Designing a minibinder against Wag31

The target is the cell wall synthesis protein Wag31, from Actinomycetes.

Target sequence: MRIGIFPGMIEGMTPSEIHYIAFRKPPLGKRGYDEDDVDDLLERLERFFRDPAGASMTADDVRKAQFRKPPIGKRGYDTGDVDDFLDQVVNEWPQVKTDQSFPGSHRSAS

Starting binder sequence: EEEIVKIMRKMLKYMKSPSQKEAIKALIEEIERLERSGEHSQQTRNLIQIAARIAIILMKRALRKQRQQ

The two are predicted to dock like this:
């Protein structure tokens, strides 16, 4: 199964379609995950994929990640989009998975 | 895919932060190396797709912040 792209958007993507794979804002009236907290985890993931032997990161670190709600006046990233992506990261982790977590786990720190 | 890497390299040209550019460039180069290695397992291809998405999200954030300055 392909990961990192929305289901059904994998083949033949244009530059404008690539814009679509960013995390969306949450639905109207909802607060998502804090953008800085999510981006910090993505930066850790970037370092891991760049140099897996040198990184001290495991699938469990991703599975247990929690994110604050965004500051007042900010909506953050859609929780469903973030959760779905991180679940796929855990599912495709390069090492043998040690355990399974619930798909779609809620990662809000509240 | 090769098309996604071209898009990533185009985005990289617009980034101003040298440290961010080098981090993303290294990730793109690792993706390209994996694609050329001949190891075409499904897991390797899935990891490449994950890494590409991470790179694009981080670059879009960086470019957005640059425009707000």
């Amino acid at each position: 199964m392909r990961i990192g792209i929305f289901p059904g958007m994998i083949e033949g993507m244009t530059p404008s379609e690539i814009h679509y794979i960013a995390f969306r804002k949450p639905p109207l009236g909802k607060r998502g995950y804090d953008e800085d907290d999510v981006d910090d985890l993505l930066e850790r993931l970037e370092r891991f994929f760049r140099d897996p032997a040198g990184a001290s990161m495991t699938a469990d670190d991703v599975r247990k990640a929690q994110f604050r709600k965004p500051p007042i006046g900010k909506r953050g990233y859609d929780t469903g989009d973030v959760d779905d992506f991180l679940d796929q990261v855990v599912n495709e982790w390069p090492q043998v998975k040690t355990d399974q977590s619930f798909p779609g786990s809620h990662r809000s720190a509240s | 895919e090769e098309e996604i890497v071209k898009i990533m390299r185009k985005m990289l040209k617009y980034m101003k932060s040298p440290s961010q550019k080098e981090a993303i460039k290294a990730l793109i180069e690792e993706i390209e190396r994996l694609e050329r290695s001949g190891e075409h397992s499904q897991q390797t291809r899935n990891l490449i797709q994950i890494a590409a998405r991470i790179a694009i999200i981080l670059m879009k954030r960086a470019l957005r912040k640059q425009r707000q300055q």

Every structure and binding outcome here is a computer prediction of how the two chains meet, not a measurement.

What happens when the binder's glutamate 30 goes to methionine, glutamate 39 to aspartate and glutamine 43 to arginine? Glu30 grazes the target's Phe49 and Arg50, Glu39 has no lasting contact, and Gln43 hydrogen-bonds to the backbone of the target's Trp93. The mutant is a better predicted binder and becomes the best design so far. Met30 rests against the target's Phe49 and Arg43 against its Gln95. Methionine plausibly suits an aromatic neighbour better than glutamate does, though the edits cannot be separated.

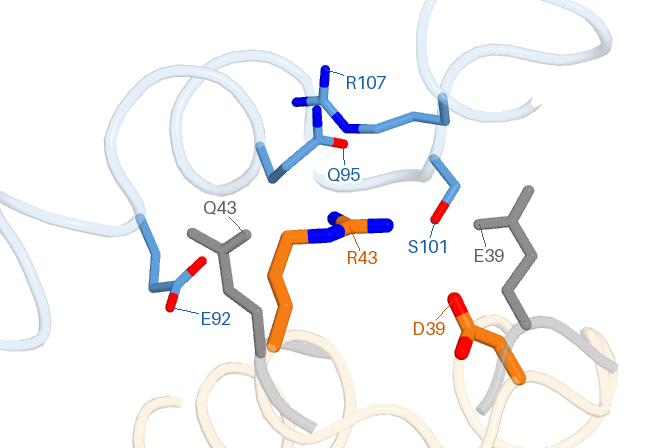
Glutamine 43 to arginine and glutamate 39 to aspartate, overlaid on the new pose, with old side chains gray, new ones orange and target residues, including Glu92 and Gln95, blue. These views use one predicted model apiece and draw its polar contacts as dashes; the text goes by what most predictions agree on, which may be fewer bonds.

How about arginine 9 to tyrosine, with isoleucine 56 and isoleucine 57 to threonine? Arg9 is off the interface, Ile56 touches the target's Ile21, and Ile57 its Ala22, Phe23 and Leu42. Predicted affinity increases, and all three edits are kept. Thr56 stays against the target's Ile21, while Thr57 meets its Phe23, Leu42 and Tyr77. Smaller, partly polar side chains may fit better beside this target loop.

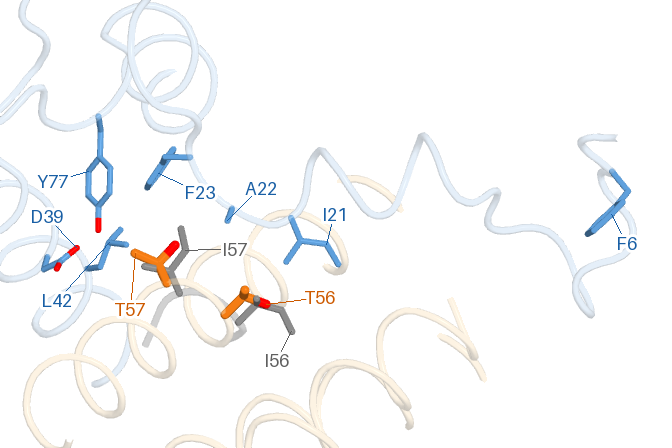
Isoleucines 56 and 57 to threonine, near the target's Ile21, Phe23, Leu42 and Tyr77.

What comes of methionine 11 to arginine, lysine 25 to leucine and lysine 60 to arginine? Only Lys60 reaches the target, brushing Ala22. The modelled interaction gets stronger, so these edits carry forward too. Arg60 still skims the target's Ala22 and Arg11 just reaches its Tyr20, contacts too faint to explain the gain.

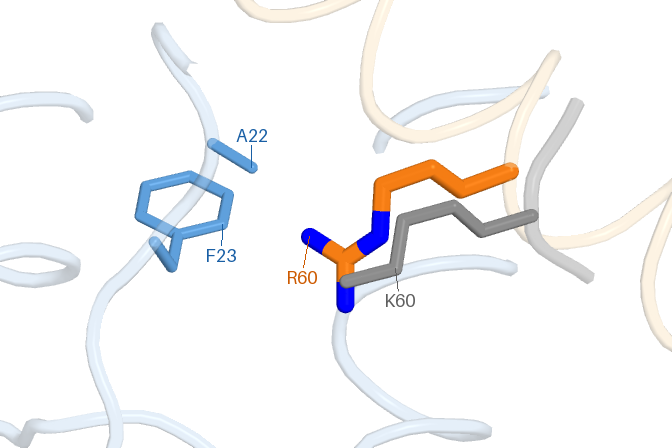
Lysine 60 to arginine, beside the target's Ala22 and Phe23.

What about glutamate 35 to aspartate, isoleucine 48 to arginine and arginine 61 to phenylalanine? The first two positions make no regular contact, but Arg61 forms salt bridges with the target's Asp36, Asp39, Asp40 and Glu43. Predicted affinity decreases sharply, and the edits are dropped. Phe61 leans on the target's Asp39 but has no charge to offer this acidic patch, which is the likeliest cause.

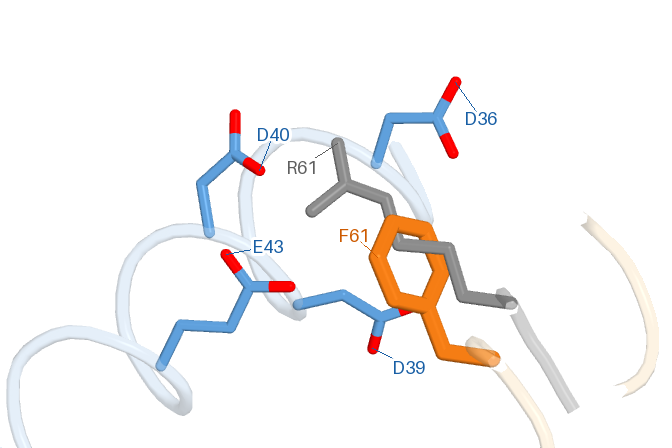
Arginine 61 to phenylalanine, facing the target's Asp36, Asp39, Asp40 and Glu43.

How does the binder fare with methionine 30 to phenylalanine, leucine 58 to phenylalanine and arginine 61 to histidine? Met30 lightly touches the target's Phe49, Leu58 lies against its Leu42 and Glu43, and Arg61 holds the acidic patch. This mutant is a far poorer predicted binder and is set aside. It has no reliable modelled placement, but histidine, short and mostly neutral, probably cannot replace arginine's salt bridges.

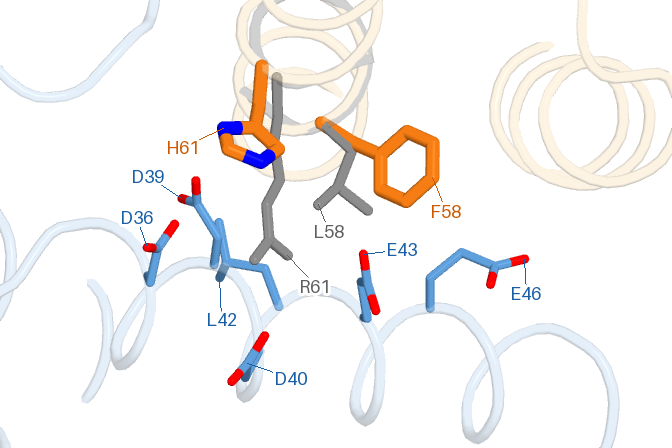
Arginine 61 to histidine and leucine 58 to phenylalanine, laid onto the earlier pose near the target's Asp39, Leu42 and Glu43.

What follows from asparagine 46 to arginine, leucine 47 to glutamate and threonine 57 to asparagine? Asn46 hydrogen-bonds to the target's Gln88 and Glu92, Leu47 grazes that same glutamate, and Thr57 touches the target's Phe23 and Leu42. The edits are predicted to impair binding severely and are discarded. The binding position is too uncertain to read, though lost hydrogen bonds or an acid beside the target's Glu92 could be responsible.

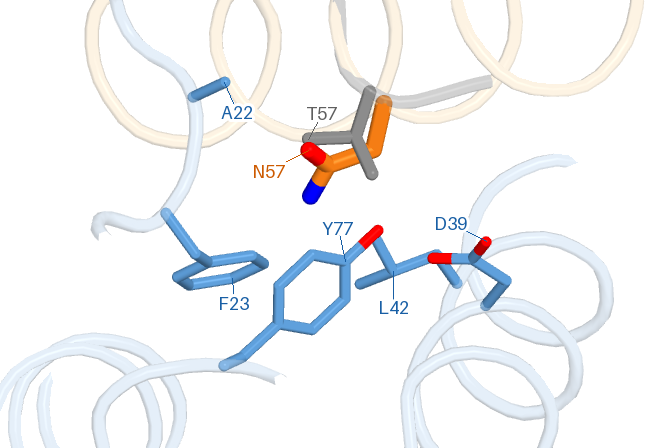
Threonine 57 to asparagine, laid onto the earlier pose near the target's Phe23, Leu42 and Tyr77.

What does alanine 23 to serine do on its own? Ala23 sits against the target's Glu46. Predicted affinity is about the same, so alanine stays. Ser23 hydrogen-bonds to the target's Arg50 instead, perhaps trading one modest contact for another.

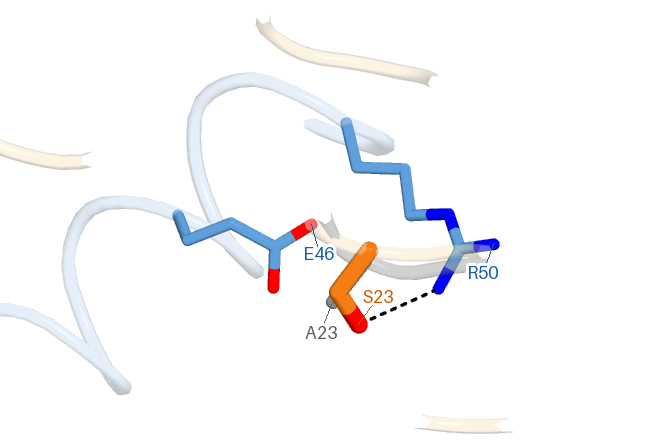
Alanine 23 to serine, beside the target's Glu46 and Arg50.

And isoleucine 50 to leucine, leucine 58 to aspartate and arginine 60 to tyrosine? Ile50 nestles among the target's Phe49, Phe85, Gln88, Val89 and Glu92, Leu58 meets its Leu42 and Glu43, and Arg60 skims its Ala22. The modelled interaction gets much weaker, and none is kept. The binder docks differently, with Leu50 and Asp58 out of contact and Tyr60 against the target's Ile5, Ile21, Phe85 and Gln88. An aspartate facing an acidic helix may help drive it from its old position.

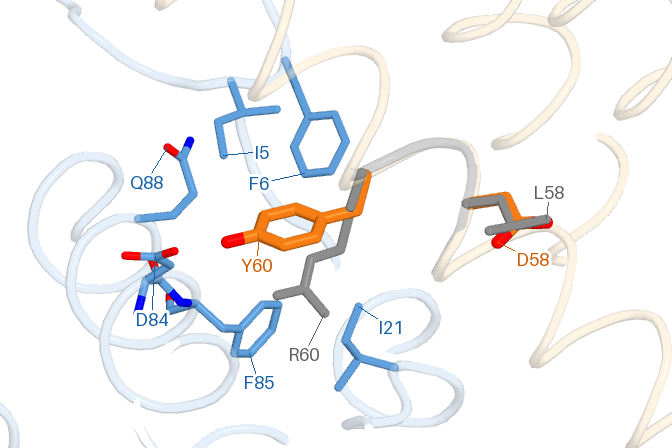
Arginine 60 to tyrosine and leucine 58 to aspartate, overlaid on the new pose with the target's Ile5, Ile21, Phe85 and Gln88.

What is the effect of tyrosine 14 to glutamate? Tyr14 has no lasting contact with the target. The edit is predicted to strengthen binding and joins the best design so far. Glu14 makes no contact either, so the effect is presumably indirect. As the binder resettles, its Ile7 and Thr56 reach the target's Ile18 and its Arg53 pairs with the target's Asp81, although Arg61 loses its bridge to the target's Asp40.

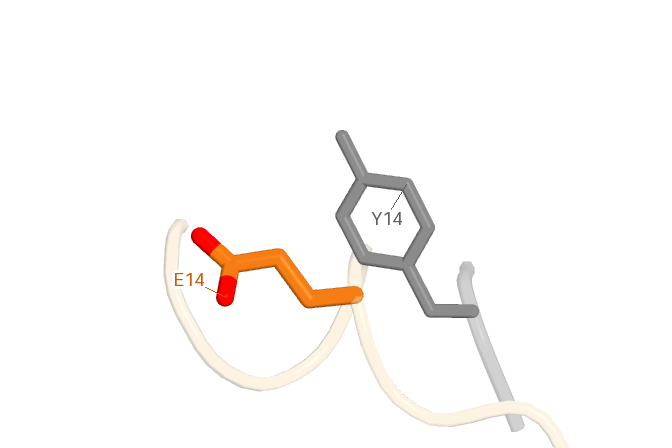
Tyrosine 14 to glutamate, with no target residue close enough to draw.

Where do alanine 23 to glutamine, glutamine 49 to glutamate and isoleucine 50 to glutamate lead? Ala23 touches the target's Glu46, Gln49 meets its Phe6 and hydrogen-bonds to its Gln88, and Ile50 fills the pocket between its Phe49 and Phe85. Predicted affinity falls steeply, and the edits are abandoned. No dependable complex emerges. Burying a charge in that mostly hydrophobic pocket, next to the target's Glu92, is the main suspect.

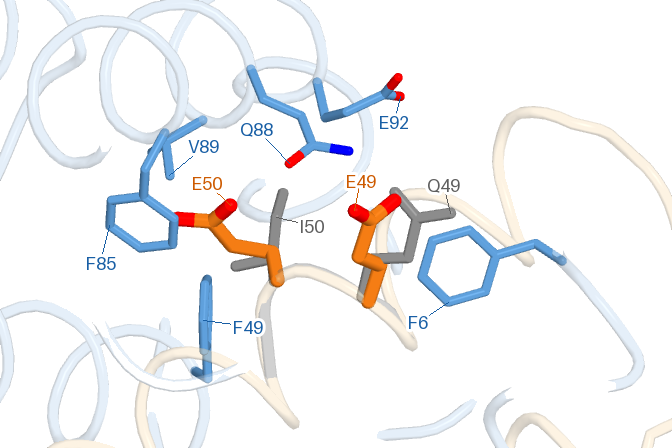
Isoleucine 50 and glutamine 49 to glutamate, laid onto the earlier pose near the target's Phe49, Phe85, Gln88 and Glu92.

What happens with glutamate 3 to arginine, arginine 53 to glutamine and leucine 58 to alanine? Glu3 touches the target's Glu11, and Leu58 its Asp39, Leu42 and Glu43. Arg53 lies along the target's Phe23 and Phe85, bonding to its Asp81 and Ile21 backbone. The result is a much poorer predicted binder, which goes no further. Gln53 keeps the hydrophobic contacts but neither bond, while Arg3 and Ala58 lose touch altogether. These losses probably add up.

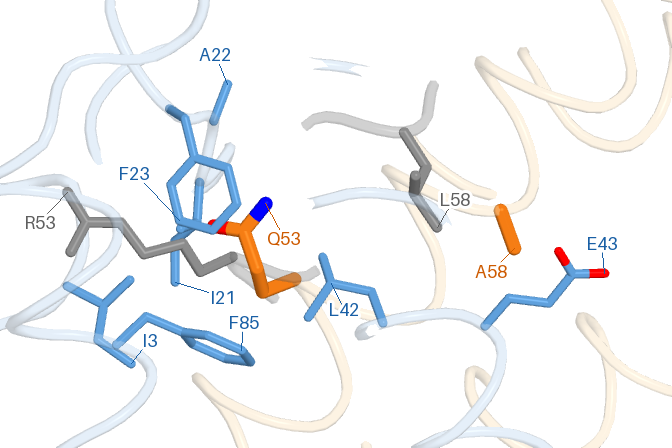
Arginine 53 to glutamine and leucine 58 to alanine, near the target's Ile21, Phe23, Leu42 and Phe85.

How about glutamate 3 to leucine, alanine 26 to methionine and arginine 33 to glutamine? Glu3 rests on the target's Glu11, Ala26 brushes its Glu46 and Arg50, and Arg33 just reaches its Phe102. The combination is predicted to weaken binding and is not kept. Leu3 finds the target's Met9 and Met26 its Arg50, but the binder moves. That breaks Arg53's bridge to the target's Asp81 and Thr56's hydrogen bond to its Ala22 backbone, which may outweigh the gains.

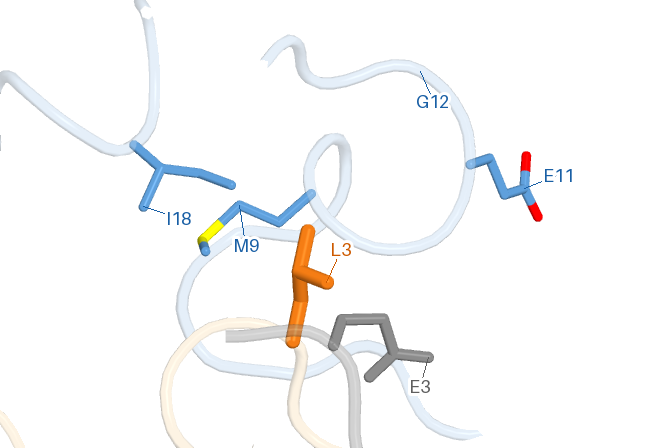
Glutamate 3 to leucine, near the target's Met9, Glu11 and Ile18.

What does arginine 43 to methionine do alone? Arg43 lies against the target's Gln95 and now forms a salt bridge with its Asp99. Predicted affinity decreases, so arginine stays. Met43 keeps the first contact but loses the salt bridge, suggesting that the charge itself contributes.

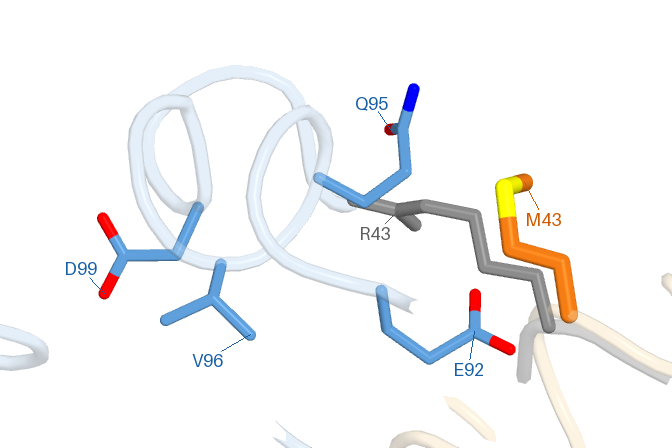
Arginine 43 to methionine, beside the target's Gln95 and Asp99.

What about arginine 43 to glutamine, threonine 57 to isoleucine and arginine 60 to isoleucine? Arg43 pairs with the target's Asp99, while Thr57 and Arg60 both hydrogen-bond to the backbone of its Phe23. The modelled interaction becomes far weaker, and the edits are dropped. Gln43 still touches the target's Gln95, Ile57 its Phe23 and Leu42, and Ile60 reaches its Met13. The salt bridge and those hydrogen bonds are gone, however, and nonpolar contact apparently cannot compensate.

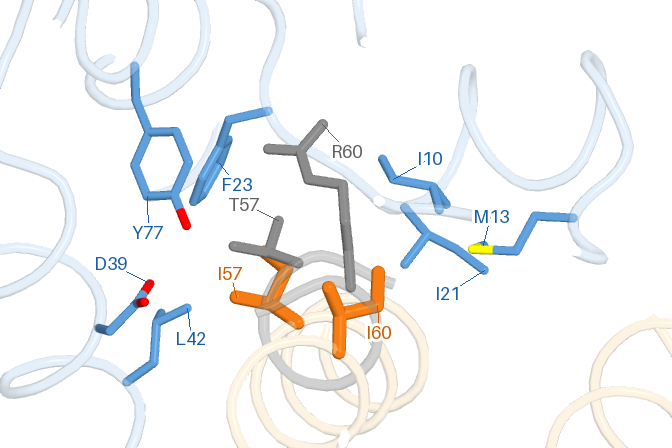
Threonine 57 and arginine 60 to isoleucine, near the target's Met13, Phe23 and Leu42.

What comes of leucine 27 to glutamate, arginine 43 to histidine and glutamine 49 to arginine? Leu27 touches the target's Glu46, Arg43 bridges to its Asp99, and Gln49 meets its Phe6 and Gln88. The edits are predicted to impair binding greatly and are left behind. Glu27 puts a like charge beside the target's Glu46, His43 swaps the salt bridge for a hydrogen bond to its Glu92, and Arg49 only grazes its Gln88. Each could contribute.

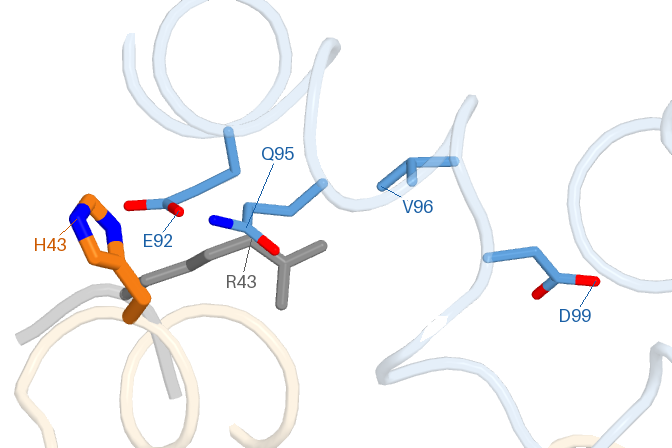
Arginine 43 to histidine, near the target's Glu92, Gln95 and Asp99.

How does alanine 23 to valine fare? Ala23 rests against the target's Glu46. The modelled interaction is essentially unchanged, and alanine is retained. Val23 makes the same contact, so, together with serine, it suggests that various small side chains fit here.

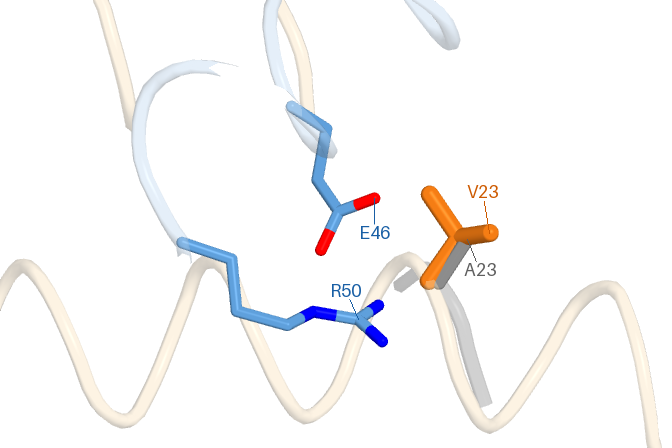
Alanine 23 to valine, beside the target's Glu46 and Arg50.

The best design overall is the mutant that adds tyrosine 14 to glutamate to the first three sets of edits. It is a far better predicted binder than the start, with a confidently modelled interface.

Final binder sequence: EEEIVKIMYKRLKEMKSPSQKEAILALIEMIERLERSGDHSQRTRNLIQIAARIATTLMRRALRKQRQQ

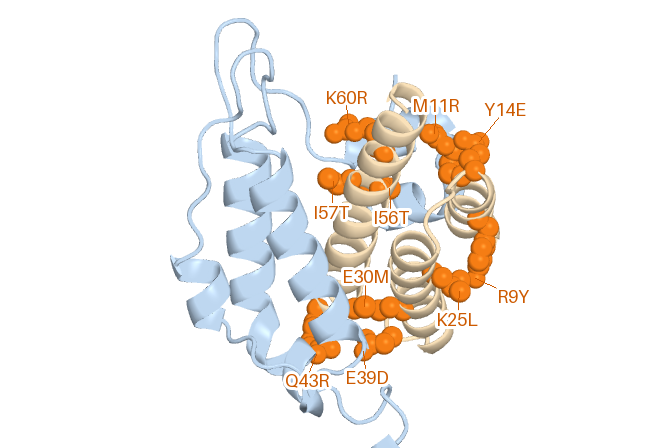
The final complex, with the target pale blue, the binder pale orange and side chains that differ from the start as orange spheres.

Against this target, the predictions favor a hydrophobic centre on the binder's third helix. Ile50 and Ile54 cover the target's Phe49 and Phe85, and Leu58 meets its Leu42, with support from Ile4 and Ile7 against the target's Met13 and Ile18. Around that centre they favor positive charge: Arg43 for the target's Asp99, Arg53 for its Asp81, and Arg61, Arg64 and Lys65 for the patch formed by its Glu35, Asp36 and Asp39. Hydrogen-bonding side chains complete the interface, with Thr56, Thr57 and Arg60 holding the backbone of the target's Ala22 and Phe23, and Asn46 and Gln49 meeting its Glu92 and Gln88.

The predictions disfavor removing the charge at binder positions 43, 53 or 61, placing acids at 27, 50 or 58, and giving up the backbone hydrogen bonds at 57 and 60. Only position 43 among these is tested alone, so the rest are inferences from combined edits.